User: The target is a bacterial phosphoesterase.

Target sequence: MKLAIISDIHGSITALDQVLSRLDTWQPDHYLLLGDLLNHGPRNPVPEGYNPAAVAERLNELAPYIMAVRGNCDSEVDQMLLAFPITAPYNQLLVDGRRWFMSHGHLYRPDEVQLPADSVFLSGHSHVPVLERQGDQILMNPGSICFPRGELPASYGCYEAGVLSVKSCVDGRELLRLAL

Starting minibinder: MTRAELRKRLIKIIGMLTEFSRNPQSEESHDELYEMIEDFNAYVDSEEIKRTLKEQYDFVKNQ

Here is the predicted structure of the unmutated complex.
């Protein structure tokens, strides 16, 4: 199973087209979207290529293959624009016999959720890539495809064959890697 | 009206709001957008959506 993990799009069609172009040859089976899809937010600058309508149209082409969670910038208008549910505060998955917990990151911390050992805890929100073992959990943040913060470029996540990775949107290079 | 038809109309409205915020437009174009929003709001029960669209239109018009 191939999973793409994308977060913090903030309405940039330029960023979305870039990451989807990277993913085209890999052909993910599903897309996990960790929130903040269409709105840049009242306190953030307007991103390059800001076009919420175009982002909505492009994501709607993938709608049957998207699982999403609500970010702090996602609104009722955004839900009406999108052909897949975006309002869940979290989702839980079973991927290759392992529990995954996904949320945007503004409502849940890893130490607040009771999960089996070696579960994957997905979050976004900070726009900073994270991929590490912490205690008996695996923490992953794919970064933002639009507004990277910290030292790493815009980034997205991949899962295949028991391996998590974070890759650069700019050149496709692997930034972080963790075998489960 | 179906959910899909409302979505299509809203996508067009949001696209026009985004474009007008970048490129100040003629009064003619603003009138067309206003009418599209009013027609759309007649089919929507959400006061949050209606308020959001009205606020965005007012912001763009007053640029």
């Amino acid at each position: 199973m191939k999973l793409a993990i994308i977060s913090d799009i903030h309405g940039s069609i330029t960023a979305l087209d870039q990451v989807l172009s990277r993913l085209d040859t890999w052909q993910p089976d599903h897309y996990l979207l960790l929130g903040d899809l269409l709105n840049h937010g009242p306190r953030n600058p307007v991103p390059e290529g800001y076009n919420p309508a175009a982002v909505a149209e492009r994501l709607n082409e993938l709608a049957p293959y998207i699982m999403a969670v609500r970010g702090n910038c996602d609104s009722e208008v955004d839900q009406m624009l999108l052909a897949f549910p975006i309002t869940a505060p979290y989702n839980q998955l079973l991927v290759d016999g392992r529990r995954w917990f996904m949320s945007h990151g503004h409502l849940y911390r890893p130490d607040e959720v009771q999960l089996p050992a070696d579960s994957v805890f997905l979050s976004g929100h900070s726009h900073v890539p994270v991929l590490e073992r912490q205690g008996d959990q695996i923490l992953m943040n794919p970064g933002s495809i639009c507004f990277p913060r910290g030292e790493l470029p815009a980034s997205y996540g991949c899962y295949e064959a028991g391996v998590l990775s974070v890759k650069s949107c700019v050149d496709g290079r692997e930034l972080l890697r963790l075998a489960l | 009206m179906t959910r899909a038809e409302l979505r299509k109309r809203l996508i067009k409205i949001i696209g026009m709001l985004t474009e007008f915020s970048r490129n100040p437009q003629s009064e003619e174009s603003h009138d067309e957008l206003y009418e599209m929003i009013e027609d759309f709001n007649a089919y929507v029960d959400s006061e949050e959506i209606k308020r959001t669209l009205k606020e965005q239109y007012d912001f763009v018009k007053n640029q």

Model: Every structure and binding outcome here comes from prediction rather than measurement.

User: What happens if the binder takes Arg3 to Gln, Glu48 to Arg and Ile49 to Tyr?

Model: This mutant is expected to reduce affinity sharply. Arg3 only grazes the target, and Glu48 lies near the like-charged target Glu76. Ile49, on helix 3, rests against target Glu76, Val77 and Met80, where tyrosine may be too bulky. No reliable complex emerges, and the three effects cannot be separated.

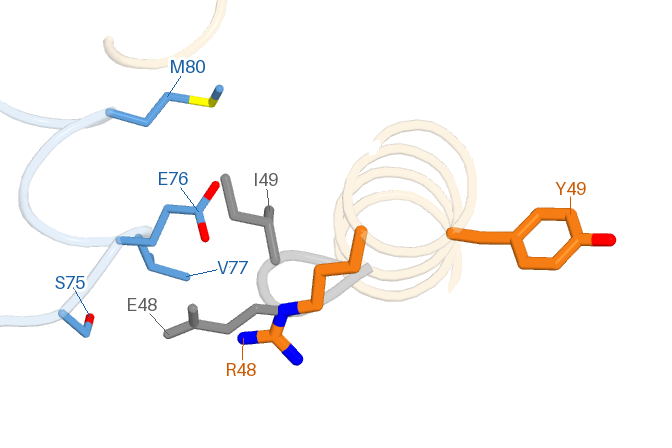
Ile49 to Tyr and Glu48 to Arg near target Glu76, Val77 and Met80, with old side chains gray, new ones orange and target residues blue. Here and below, any dashes link polar atoms that lie close in one sampled model; the discussion ignores those that don't recur across predictions.

User: What about Arg3 to Tyr, Ile11 to Arg and Thr18 to Val?

Model: Expect much lower affinity. Arg3 and Thr18 are peripheral, but Ile11 on helix 1 nestles against target Ala53, Glu57 and Leu81. A long, charged arginine plausibly suits that largely nonpolar spot poorly, though the mutant's placement is too uncertain to tell.

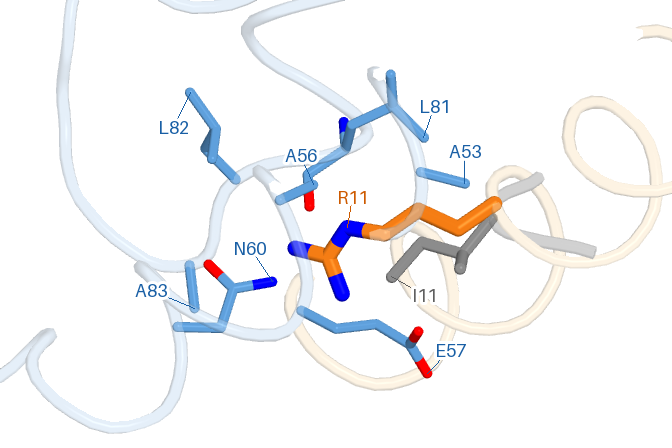
Ile11 to Arg near target Ala53, Glu57 and Leu81.

User: And Gln25 to Ala with Ala42 to Ser?

Model: The pair is expected to enhance affinity, and it becomes the parent sequence. Neither the loop position 25 nor position 42 on helix 2 holds a steady target contact, before or after. Binder Val44 newly meets target Met80, so the benefit may be indirect.

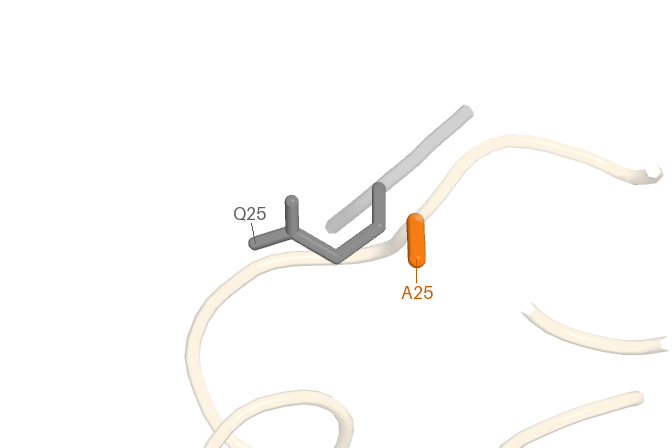
Gln25 to Ala, with no target residue near enough to show.

User: How do Leu10 to Asn, Ile11 to Tyr and Ile49 to His fare?

Model: Predicted affinity falls steeply. All three original side chains are aliphatic and touch the target, with Leu10 on helix 1 lying against its Met80 and Leu81. Polar groups and rings probably fit this greasy surface badly, and no dependable pose remains.

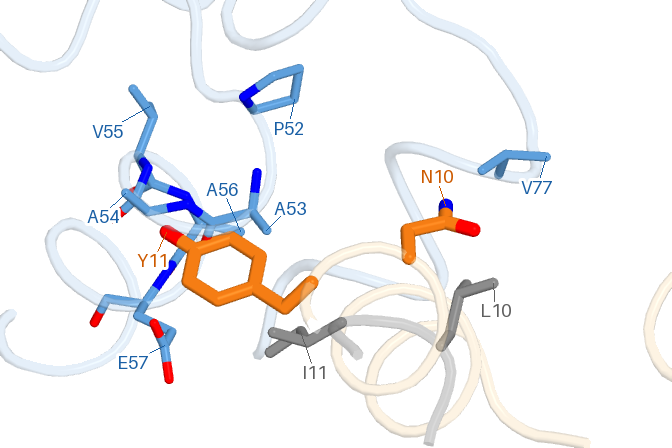
Ile11 to Tyr and Leu10 to Asn near target Ala53, Glu57 and Val77.

User: What of Leu10 to Met, Ser46 to Lys and Glu48 to Met?

Model: They are expected to reduce affinity greatly, leaving the binding mode unresolved. Methionine keeps position 10 nonpolar and removes the charge at 48. However, Ser46, in a binder loop, hydrogen bonds to target Glu76, and lysine may be too long to reproduce that geometry despite its complementary charge.

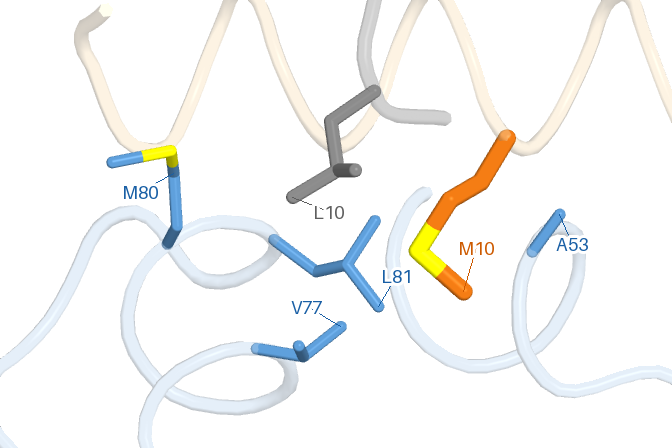
Leu10 to Met near target Val77, Met80 and Leu81.

User: Suppose we change His30 to Phe, Glu32 to Lys and Tyr43 to His?

Model: Affinity is expected to stay about the same, and the parent sequence is kept. These helix 2 positions make no lasting target contact in either version, which likely explains their tolerance.

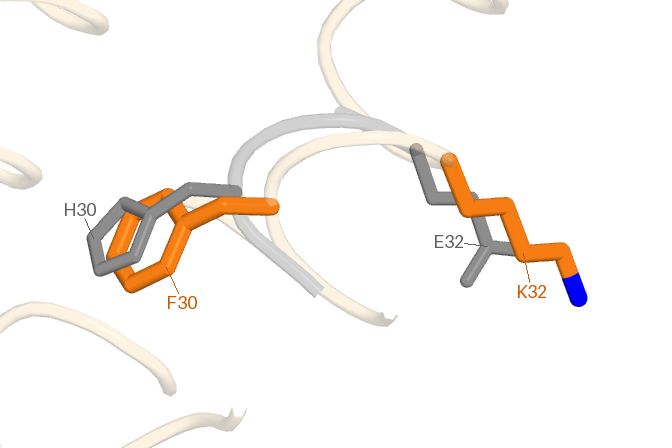
His30 to Phe and Glu32 to Lys, with no target residue within range.

User: What does Ile11 to Tyr do alongside Ser46 to Arg?

Model: The combination is expected to reduce affinity markedly. It enlarges both the side chain against target Leu81 and the one bonded to target Glu76. Crowding at either site could explain why no convincing complex forms.

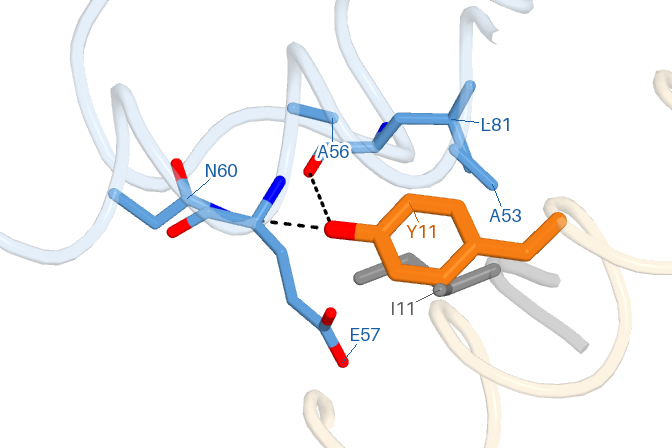
Ile11 to Tyr near target Ala53, Glu57 and Leu81.

User: And Arg3 to Glu, Arg22 to Ala and Ser46 to Asp?

Model: A large drop in affinity is expected. Arg22, on helix 1, leans on target Tyr50 and hydrogen bonds to its backbone, which alanine's side chain cannot do. Aspartate at 46 could also repel target Glu76, while Arg3 merely brushes target Gln79. The mutant has no trustworthy pose.

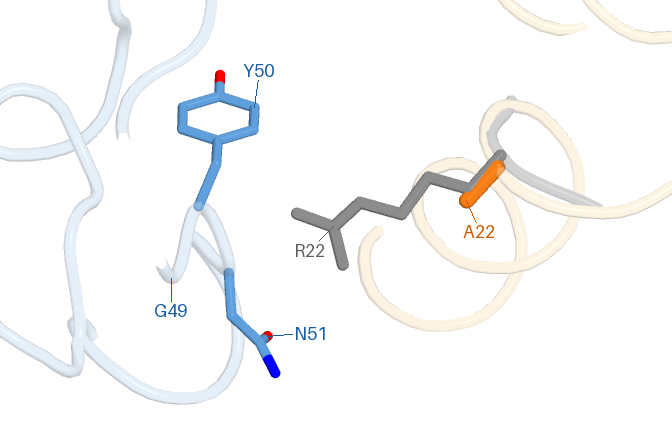
Arg22 to Ala near target Gly49, Tyr50 and Asn51.

User: How about Leu17 to Ala, Arg22 to Gln and Tyr34 to Lys?

Model: These are expected to reduce affinity substantially, with no clear docking. Leu17 and Tyr34 lack steady target contacts, although they might support the binder's fold. Glutamine can donate hydrogen bonds, but may be too short to reach target Tyr50 as Arg22 does.

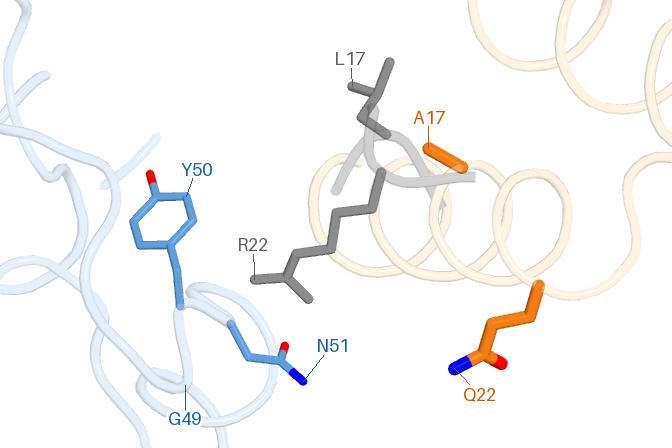
Arg22 to Gln and Leu17 to Ala, shown with target Gly49, Tyr50 and Asn51.

User: What comes of Leu10 to Ala, Tyr34 to Lys and Thr52 to Ile?

Model: This mutant is expected to enhance affinity and takes over as the parent sequence. Ala10 still touches target Met80 and Leu81, and Ile52 offers target Val77 a fully nonpolar partner in place of threonine. Lys34 makes no steady contact.

Binder Leu6 now reaches target Met80 and binder Leu53 reaches target Val77, while the Val44 contact and the close charge pairing of Glu48 with target Glu76 disappear. The smaller alanine may let the helices settle differently, but no single change can take the credit.

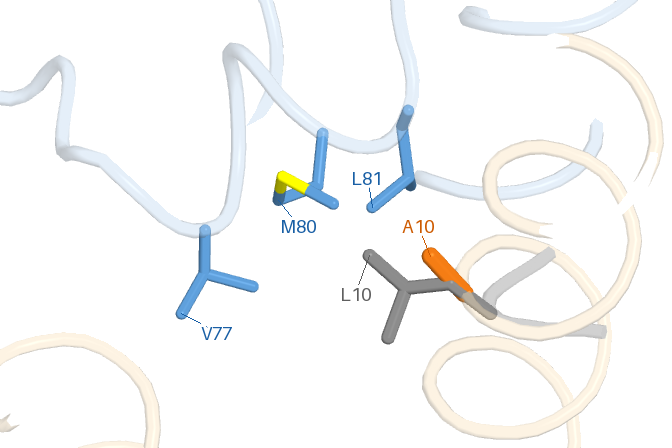
Leu10 to Ala near target Val77, Met80 and Leu81.

User: What about Arg7 to Gln with Ala10 to Gln?

Model: Together they are expected to reduce affinity severely, and the pose becomes uncertain. Arg7, on helix 1, lies across target Leu81, Leu82 and Ala83. Glutamine shortens that reach, and at position 10 it would press a polar amide against nonpolar target Met80 and Leu81.

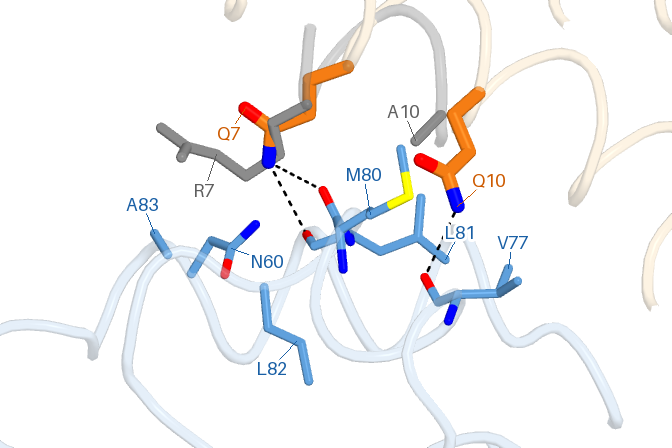
Arg7 to Gln and Ala10 to Gln near target Met80, Leu81, Leu82 and Ala83.

User: And Arg22 to Met, Ile49 to Arg and Ile52 to Gln?

Model: Affinity is expected to be far lower. Methionine cannot supply arginine's hydrogen bond to target Tyr50, and both isoleucines covering target Val77 turn polar. Either loss might account for the lack of a well-defined complex.

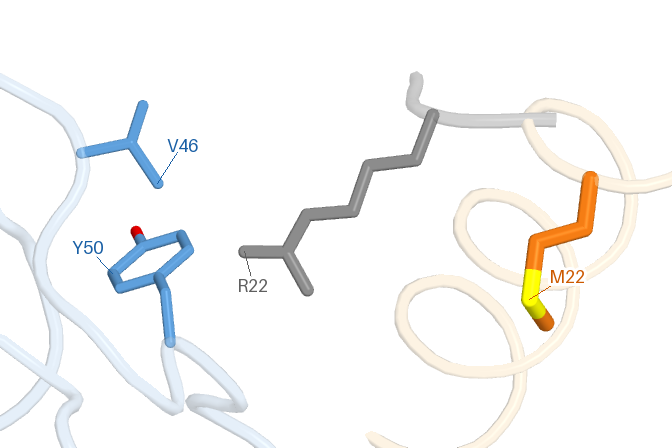
Arg22 to Met near target Val46 and Tyr50.

User: How does the binder take Ala10 to Leu, Ser46 to Tyr and Leu53 to Phe?

Model: The changes are expected to reduce affinity heavily, with no credible pose. Leucine is accommodated at 10 in earlier parent sequences, so suspicion falls more on the rings. These might crowd target Glu76 and Val77, the partners of Ser46 and Leu53.

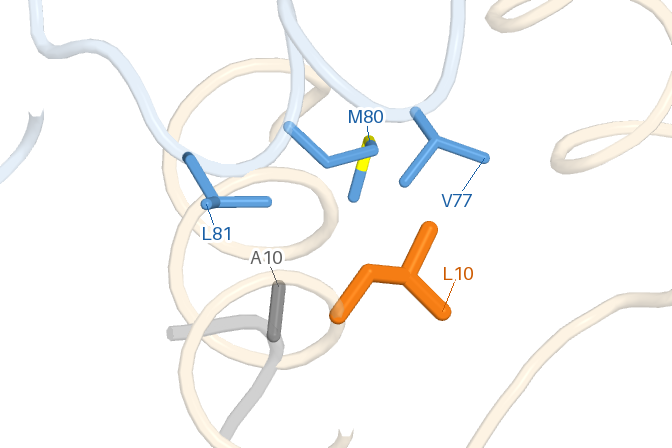
Ala10 to Leu near target Val77, Met80 and Leu81.

User: What of Ala10 to Glu, Ile11 to Val and Glu48 to Ile?

Model: Expected affinity drops a long way, and the binder cannot be placed reliably. Glutamate at 10 would probably bury a charge against target Met80 and Leu81. Valine also trims the side chain spanning target Ala53, Ala56, Glu57 and Leu81, and isoleucine alters the contact with target Glu76.

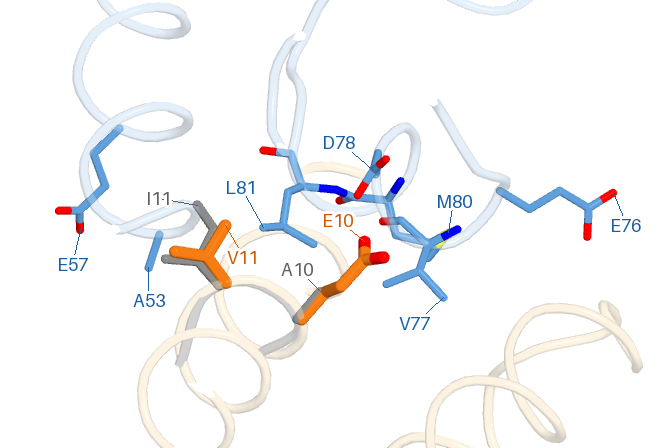
Ile11 to Val and Ala10 to Glu near target Ala53, Glu57, Met80 and Leu81.

User: And Ala10 to Asp with Leu53 to Ala?

Model: This pair is expected to reduce affinity drastically. Aspartate brings a charge to target Met80 and Leu81, while alanine likely falls short of target Val77, which Leu53 touches. No firm pose is available to distinguish those explanations.

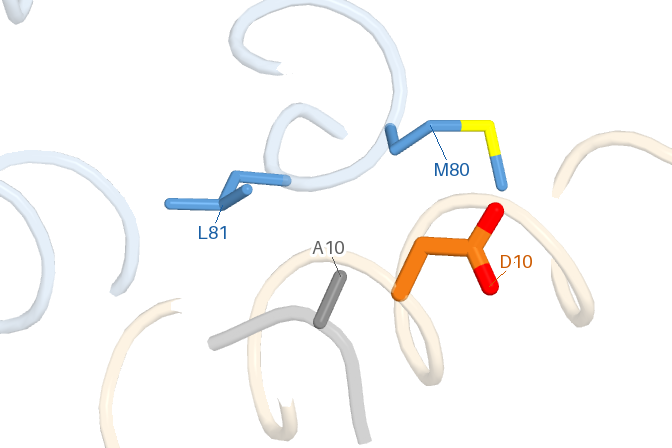
Ala10 to Asp near target Met80 and Leu81.

User: What happens with Arg7 to Gln and Ile11 to Val?

Model: They are expected to reduce affinity. Gln7 keeps target Leu81 and hydrogen bonds to the backbone of target Leu82, but no longer packs against Leu82 or Ala83. Val11 retains target Glu57 and Leu81 while losing Ala53 and Ala56.

Binder Arg3 gains backbone hydrogen bonds to target Gln79 and Met80 and rests on the latter, yet binder Leu6, Ala10 and Leu53 each lose a nonpolar contact. The new bonds apparently do not repay the lost packing.

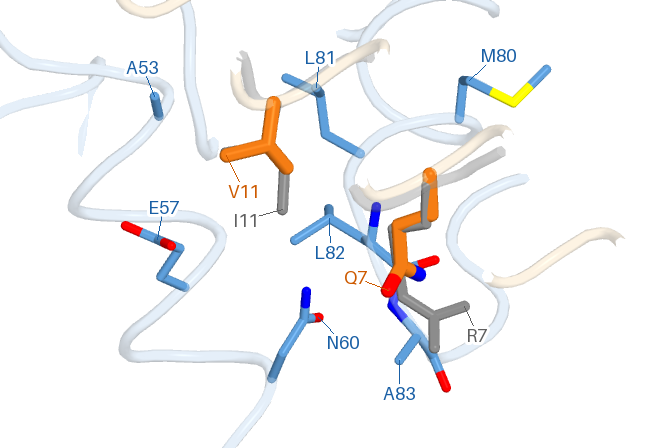
Arg7 to Gln and Ile11 to Val near target Ala53, Glu57, Leu81, Leu82 and Ala83.

User: Which design comes out best, and what does this target want?

Model: The best carries Leu10 to Ala, Gln25 to Ala, Tyr34 to Lys, Ala42 to Ser and Thr52 to Ile. Its interface is confidently modelled, with a predicted affinity far above the starting binder's.

Final sequence: MTRAELRKRAIKIIGMLTEFSRNPASEESHDELKEMIEDFNSYVDSEEIKRILKEQYDFVKNQ

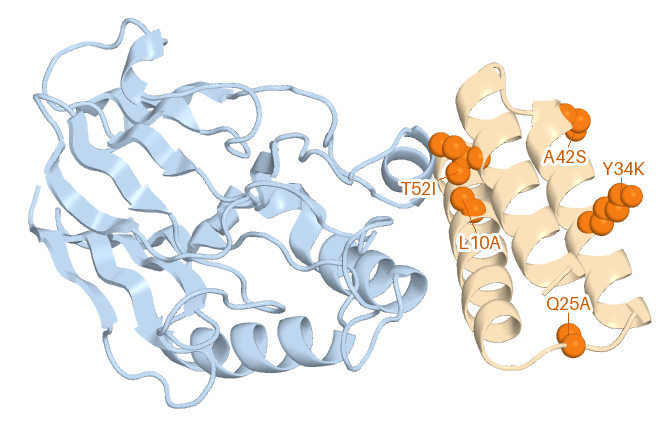
The whole final complex, with the target pale blue, the binder pale orange and side chains that differ from the start as orange spheres.

The predictions favor nonpolar coverage of target Val77, Met80 and Leu81, supplied by binder Leu6, Ala10, Ile11, Ile14, Phe40, Ile49, Ile52 and Leu53. Around this patch, they favor long arginines at 7 and 22, reaching target Leu81 through Ala83 and target Tyr50 respectively, and a small serine at 46 to bond with target Glu76.

They disfavor polar or charged residues at 10 and 49, aromatic rings at 11 and 49, replacing Ser46 or Arg22, and shortening Arg7 and Ile11 together. Because every mutant combines changes, these preferences at individual positions remain inferences.